# Shaping a minibinder for a UbiD family decarboxylase

The surface that this binder covers on its target, a UbiD family decarboxylase, is made mostly of loops, with some strand residues and a little helix. It mixes acidic side chains with tyrosines and other nonpolar groups. The binder is a helical miniprotein of 66 residues.

Target sequence: MTAPDGYQPIPYDAKGLRGLPARIVGELPLEYDLPEDIKDVVIADDEPNIYSELAVYIPGHPDRQSAVSYDALEVQGWHQPG

Starting binder sequence: QSILDIGKRLLHESPEFRQRLPQAMREFAREHPEFGTSNPAKRSPAAQQAAEEFLEAFIREFLAAQ

The predicted pose of the binder on its target:
């Protein structure tokens, strides 16, 4: 289902995610290393790690990244390439 | 070819594996808080080793059930 505000679930092998805004919508690790009330992030890399996590950061702070499972994120403004 | 390489391929090829792996890792993280952080730099070498061993076992069990 495509959301009217442009947020949508991320397929595992999505391309063109880098630099796009995203929101955290699922369960997070017990020790969330971003401020607890901040759910808006930017995707740092298209490639998930072996645990299926995407690198993200708080807007304006790209040098401080965190890992969030792709199934806990929705991305804004993303169009499937091709 | 390592078991972890097989897991990487399964992430690309298996919707079922993609659905199940995040839940398995969340369960692992509850029992290993030192891994459960959103900051990978805080994941100690021991926590990373335990996570890799858990992931290998998960992959083997997934393949055996196919």
């Amino acid at each position: 289902m495509t959301a009217p505000d442009g947020y949508q679930p991320i397929p595992y092998d999505a391309k063109g995610l880098r630099g796009l805004p995203a929101r955290i919508v699922g369960e997070l690790p017990l020790e969330y290393d971003l401020p607890e009330d901040i759910k808006d992030v930017v995707i740092a890399d298209d490639e998930p790690n072996i645990y299926s996590e995407l690198a993200v950061y708080i807007p304006g702070h790209p040098d401080r990244q965190s890992a969030v499972s792709y199934d806990a994120l929705e991305v804004q403004g993303w169009h499937q390439p091709g | 070819q390592s078991i972890l390489d097989i897991g990487k391929r399964l992430l690309h090829e298996s919707p079922e594996f993609r659905q199940r792996l995040p839940q398995a890792m969340r369960e692992f993280a509850r029992e290993h808080p030192e891994f459960g952080t959103s900051n990978p730099a805080k994941r100690s070498p021991a926590a990373q080793q335990a996570a890799e061993e858990f992931l290998e076992a998960f992959i083997r069990e997934f393949l055996a059930a196919q």

All structures and effects on binding described here come from computation, not from experiments.

Each step mutates the reference, meaning the best design so far, and is judged against it. Mutations carry forward only when the reference is replaced. Target residues are always marked as such, and all others belong to the binder.

## Helices 1 and 2 and their surroundings

Step 1. What does R26K, in helix 2, do?

Prediction: The effect is neutral, and the starting design remains the reference. Lysine keeps arginine's salt bridge to target D71 but gives up its contact with target E27. Either positive side chain appears to serve here.

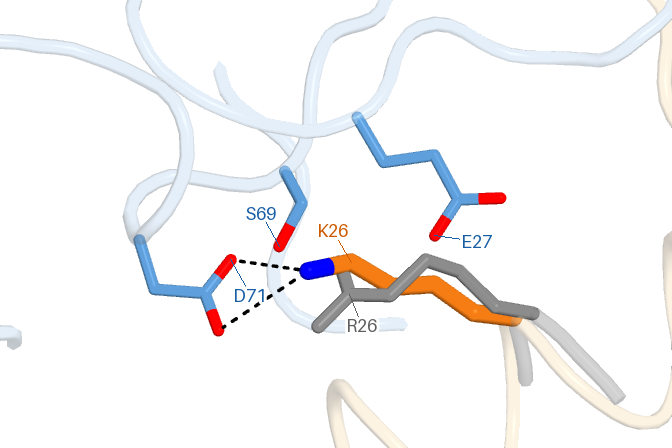
R26K beside target E27, S69 and D71, with the old side chain in gray, the new one in orange and target residues in blue. Each close-up shows one of several predicted models, with close polar atoms joined by dashes; the discussion ignores those that don't recur across predictions.

Step 2. How does K8E/P22E, in helices 1 and 2, fare?

Prediction: The effect is strongly negative, and the binder can no longer be placed reliably. K8 has no lasting target contact, whereas P22 rests against target D71. A glutamate there could repel the aspartate, although both mutations make the binder more negative toward an acidic surface.

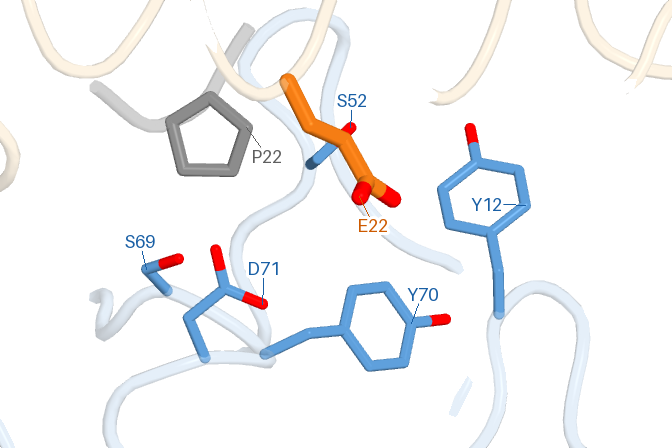
P22E with target Y12, S52, S69, Y70 and D71.

Step 3. What follows from H12L/E31G, in the same two helices?

Prediction: The effect is positive, and this variant becomes the reference. H12 lies against target Y12, which leucine only grazes. Binder position 31 has no stable contact before or after, so the contacts do not explain the gain. Removing a negative charge may help, but neither mutation is tested alone.

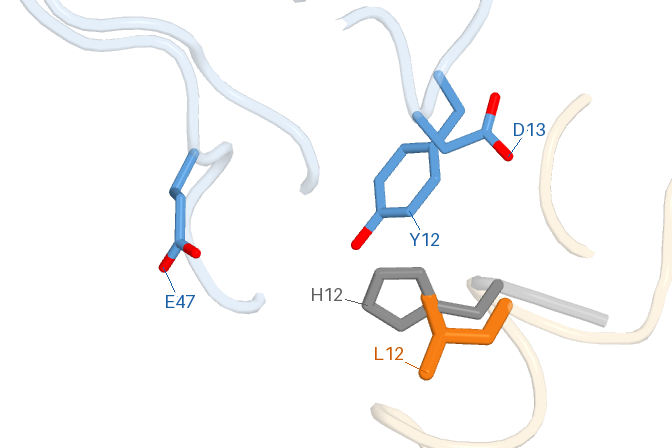
H12L with target Y12, D13 and E47.

Step 4. What about A29R/G36A, in helices 2 and 3?

Prediction: This pair has a negative effect. A29 brushes target L30, while the arginine forms a salt bridge with target E53. Position 36 stays in faint contact with target L30 and E31, adding target P29. Meanwhile R30 loses its salt bridge to target E27, so a new charge pair may come at the expense of an existing one.

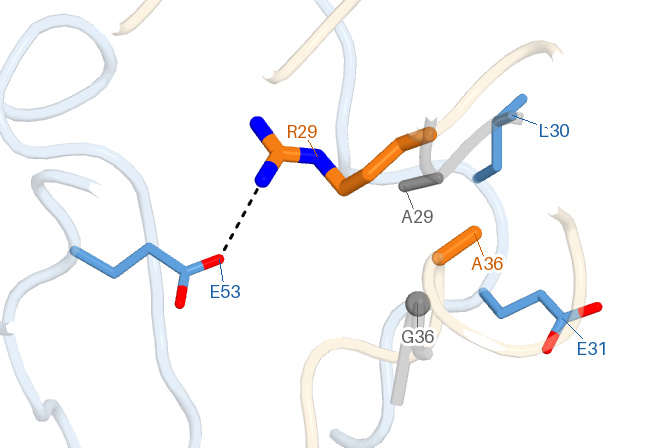
G36A and A29R with target L30, E31 and E53.

Step 5. What does P22V do on its own?

Prediction: The effect is negative. Valine meets target D71 as proline does, but the backbone hydrogen bond from R18 to target Y70 disappears. Proline's ring restricts the backbone and may hold this part of helix 2 in a shape that suits the target.

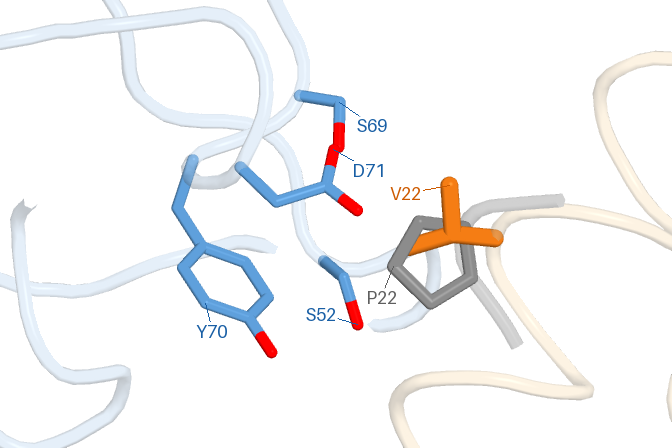
P22V with target S52, S69, Y70 and D71.

## The binder's loop and the helices around it

Step 6. How does the design respond to F35A/S38D, in helix 3 and the following loop?

Prediction: A large negative effect results, with no dependable bound arrangement. In the reference, F35 leans on target Y51, and S38 hydrogen-bonds to target S66 and, backbone to backbone, to target A67. Losing the aromatic ring or bringing a carboxylate near the target's acids could each be responsible.

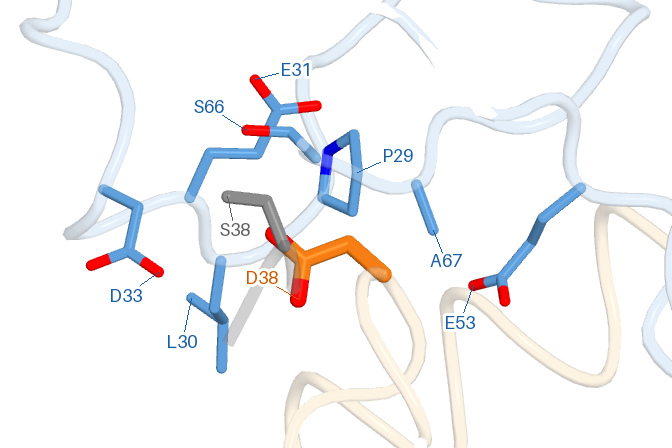
S38D, with the variant laid onto the earlier pose, among target residues including E31, D33, E53, S66 and A67.

Step 7. What comes of R30Y/K42I, in helix 2 and the loop?

Prediction: The effect is sharply negative, leaving the binder's position uncertain. R30 pairs with target E27, and K42 with target D33. Neither replacement can form a salt bridge, which plausibly accounts for the decline.

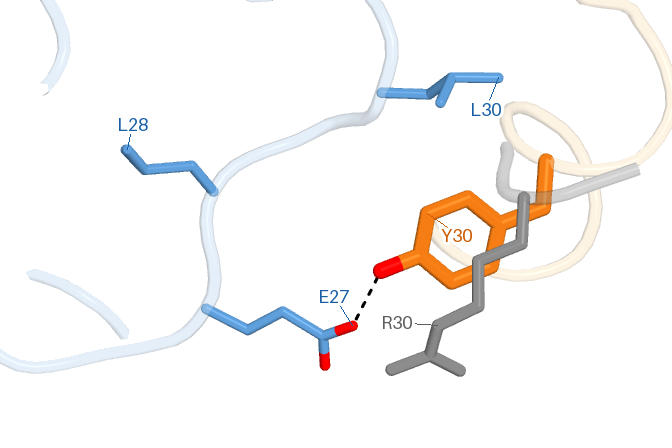
R30Y with target E27, L28 and L30.

Step 8. What happens with R26K/A51Y, in helices 2 and 4?

Prediction: The effect is strongly negative, and no convincing complex emerges. In the reference, R26 pairs with target D71, and the small A51 sits against target Y51. Since R26K alone is neutral in the starting design, crowding by the new tyrosine is a reasonable suspicion, though A51Y is not tested separately.

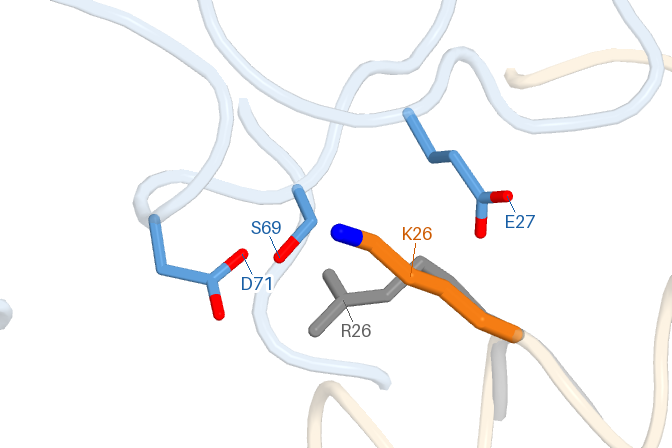
R26K, with the variant laid onto the earlier pose, near target E27, S69 and D71.

Step 9. Does L12I/E52A, in helices 1 and 4, make a difference?

Prediction: Yes, its effect is negative. Before and after, position 12 only skims target Y12 and position 52 only skims target Y51, so the contacts offer no explanation.

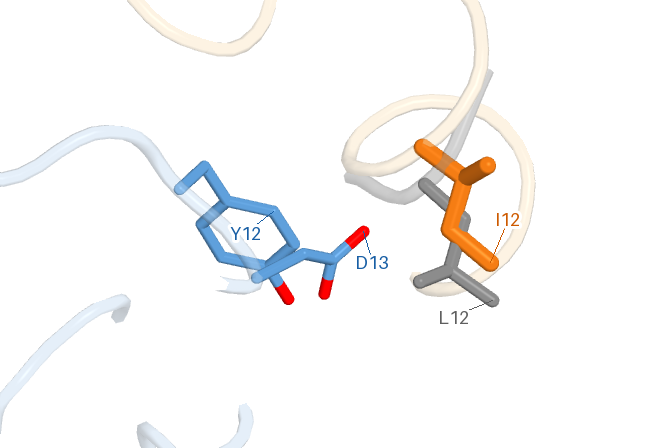
L12I with target Y12 and D13.

Step 10. Where does P22F/T37R, in helices 2 and 3, lead?

Prediction: It has a large negative effect, with no trustworthy placement. The reference has P22 against target D71 and T37 lightly touching target Y32 and D33. Both replacements are much bulkier. The result fits a preference for proline at position 22, but the arginine may contribute.

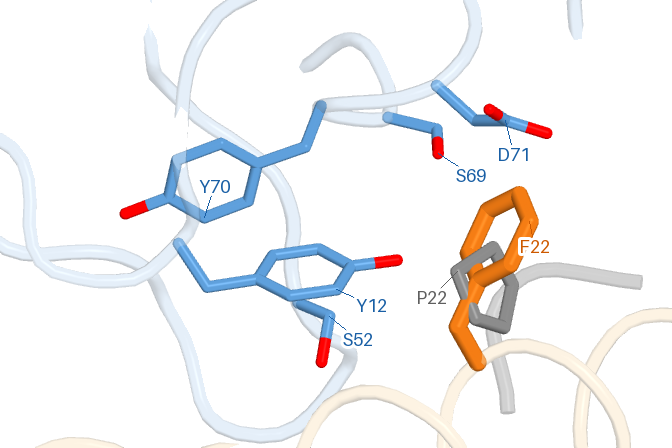
P22F with target Y12, S52, S69, Y70 and D71.

Step 11. How does R26K/L55P, in helices 2 and 4, compare?

Prediction: The effect is heavily negative, and the binding mode is unresolved. Lysine can preserve R26's salt bridge to target D71, as step 1 shows. L55, however, supplies nonpolar contact with target I50 and Y51, and proline probably both reduces that contact and distorts helix 4.

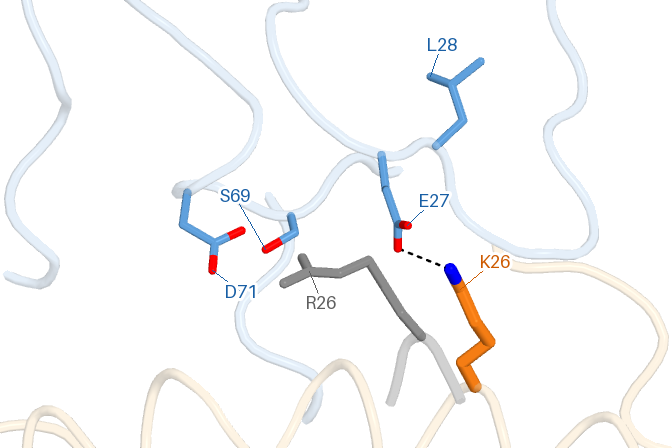
R26K with target E27, L28, S69 and D71.

Step 12. What does the loop mutation N39A do?

Prediction: Its effect is positive, so N39A joins H12L/E31G in the reference. Asparagine's hydrogen bond to the backbone of target Q65 gives way to simple packing against that residue. Elsewhere, P22 gains contact with target S52, F35 reaches target E53, and R26 hydrogen-bonds to target S69. In exchange, K8 leaves target I50, L11 loosens from target Y12, and R18 loses its backbone hydrogen bond to target Y70.

The smaller side chain seems to let helices 2 and 3 settle more closely. The R18 bond also vanishes in step 5, so its loss alone does not appear to decide an outcome.

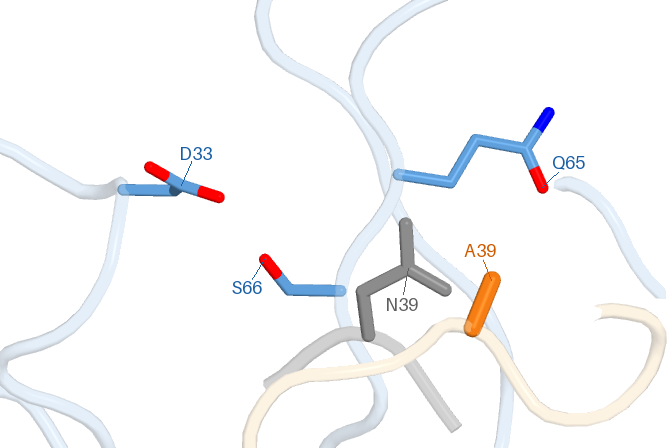
N39A with target D33, Q65 and S66.

## Around target Y51 and E53

Step 13. What is the result of F35M, in helix 3?

Prediction: This single mutation has a strongly negative effect. Phenylalanine lies against target Y51 and E53, while methionine finds no lasting partner. P22 loses target S52 and Y70, and R26 loses its hydrogen bond to target S69. Helix 1 gains contacts, L4 and K8 with target I50 and L11 with target Y12, without making up the difference. The flat, rigid ring apparently seats the binder in a way that a flexible nonpolar chain cannot.

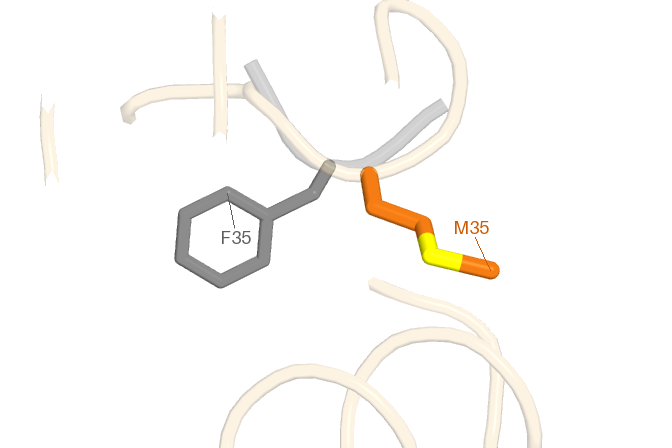
F35M, with the old binder laid onto the new pose and no target residue close enough to draw.

Step 14. What about L11K/R43F, in helix 1 and the loop?

Prediction: The effect is severely negative, and the binder has no reliable position. L11 only grazes target Y12, but R43 forms a salt bridge with target E53 that phenylalanine cannot make. That loss is a plausible cause, as is a new charge disturbing helix 1.

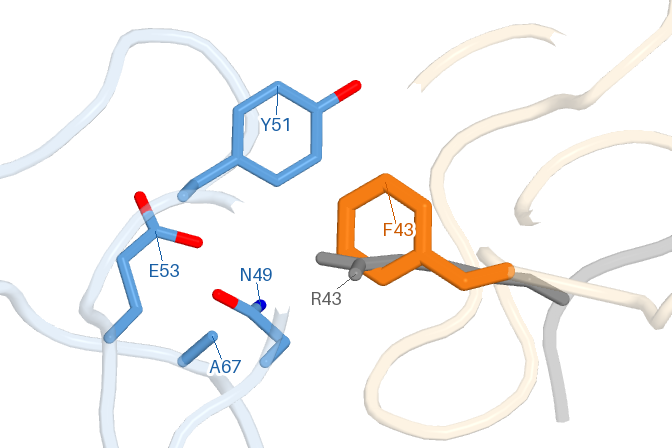
R43F with target N49, Y51, E53 and A67.

Step 15. How does M25Y/T37L, in helices 2 and 3, turn out?

Prediction: The effect is large and negative, with no well-defined complex. M25 nestles against target Y51, while T37 has no persistent contact in this reference. A stiff tyrosine may not fit where methionine can bend, though the leucine's share is unknown.

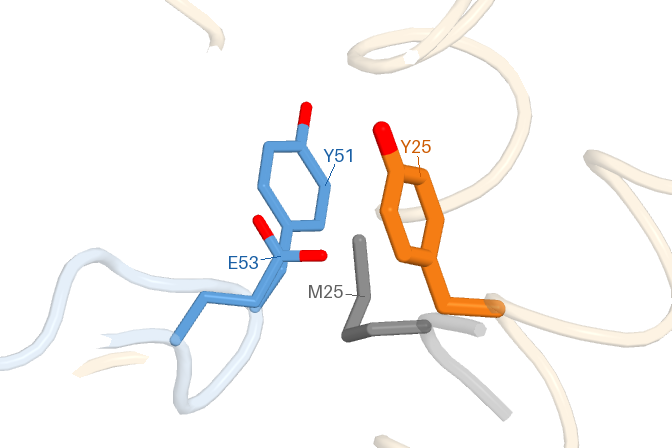
M25Y with target Y51 and E53.

## Along the target loop from L30 to D33

Step 16. What does Q23E/T37K, in helices 2 and 3, bring?

Prediction: The effect is positive, and both mutations enter the reference. Position 23 makes no regular target contact in either form. Where threonine has no steady partner, K37 lies along target E31, Y32 and D33 and hydrogen-bonds to the backbone of target L30 and Y32. R26 and A29 also gain contact with target E31. A long, positively charged side chain seems well suited to this acidic loop, but T37K is not isolated from Q23E. Arginine at the same position accompanies a steep decline in step 10, where P22 changes too.

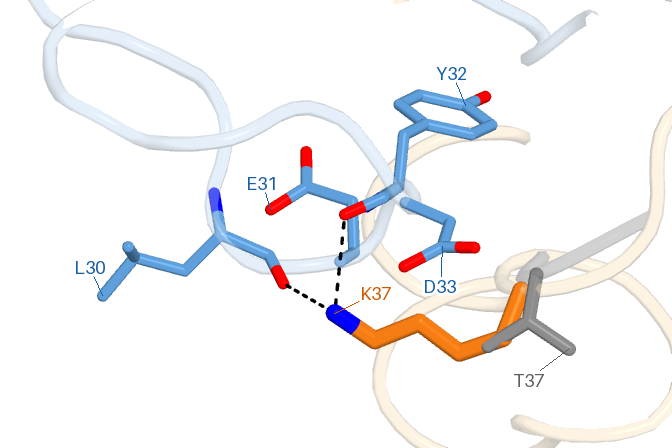
T37K with target L30, E31, Y32 and D33.

Step 17. What happens with F35K/S38I, in helix 3 and the loop?

Prediction: The effect is strongly negative, and the binder shifts on the target. K35 loses the ring's contacts with target Y51 and E53, and position 38 trades a light touch on target A67 for packing against target E31. R26 and A29 leave target E31, and R26 loses its hydrogen bond to target S69. New contacts form between K8 and target I50, L21 and target Y51, and R26 and target E27. The result echoes F35M, though S38I may add to the harm.

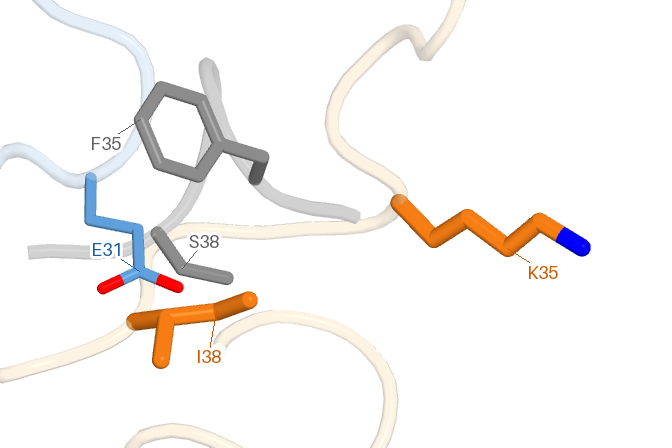
S38I and F35K near target E31, with the old binder laid onto the new pose.

## The interface as a whole

The best design is the reference from step 16, carrying H12L/Q23E/E31G/T37K/N39A. Relative to the start, the predicted effect is strongly positive, and the interface is modelled with confidence.

Final binder sequence: QSILDIGKRLLLESPEFRQRLPEAMREFARGHPEFGKSAPAKRSPAAQQAAEEFLEAFIREFLAAQ

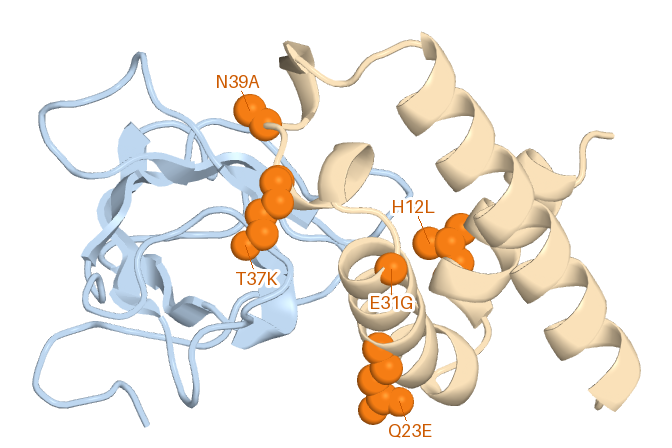
The final complex, with the target in pale blue, the binder in pale orange and side chains that differ from the start as orange spheres.

The predictions favor a nonpolar cluster around target Y51, made of an aromatic F35, a flexible M25, a small A51 and L55, which also reaches target I50. They also favor proline at position 22, against target S52, Y70 and D71, and alanine over asparagine at position 39, beside target Q65. Single mutations support the choices at 22, 35 and 39, while the rest are inferred from paired mutations and contacts.

Around that cluster, the predictions favor positive side chains facing the target's acids: R26 at target D71, R30 at target E31 (target E27 in earlier designs), R43 at target E53, and K37 along target L30 to D33. They argue against replacing F35 or P22 and, more tentatively, against removing salt bridges, placing acids at 22 or 38, enlarging 25 or 51, or putting proline into helix 4.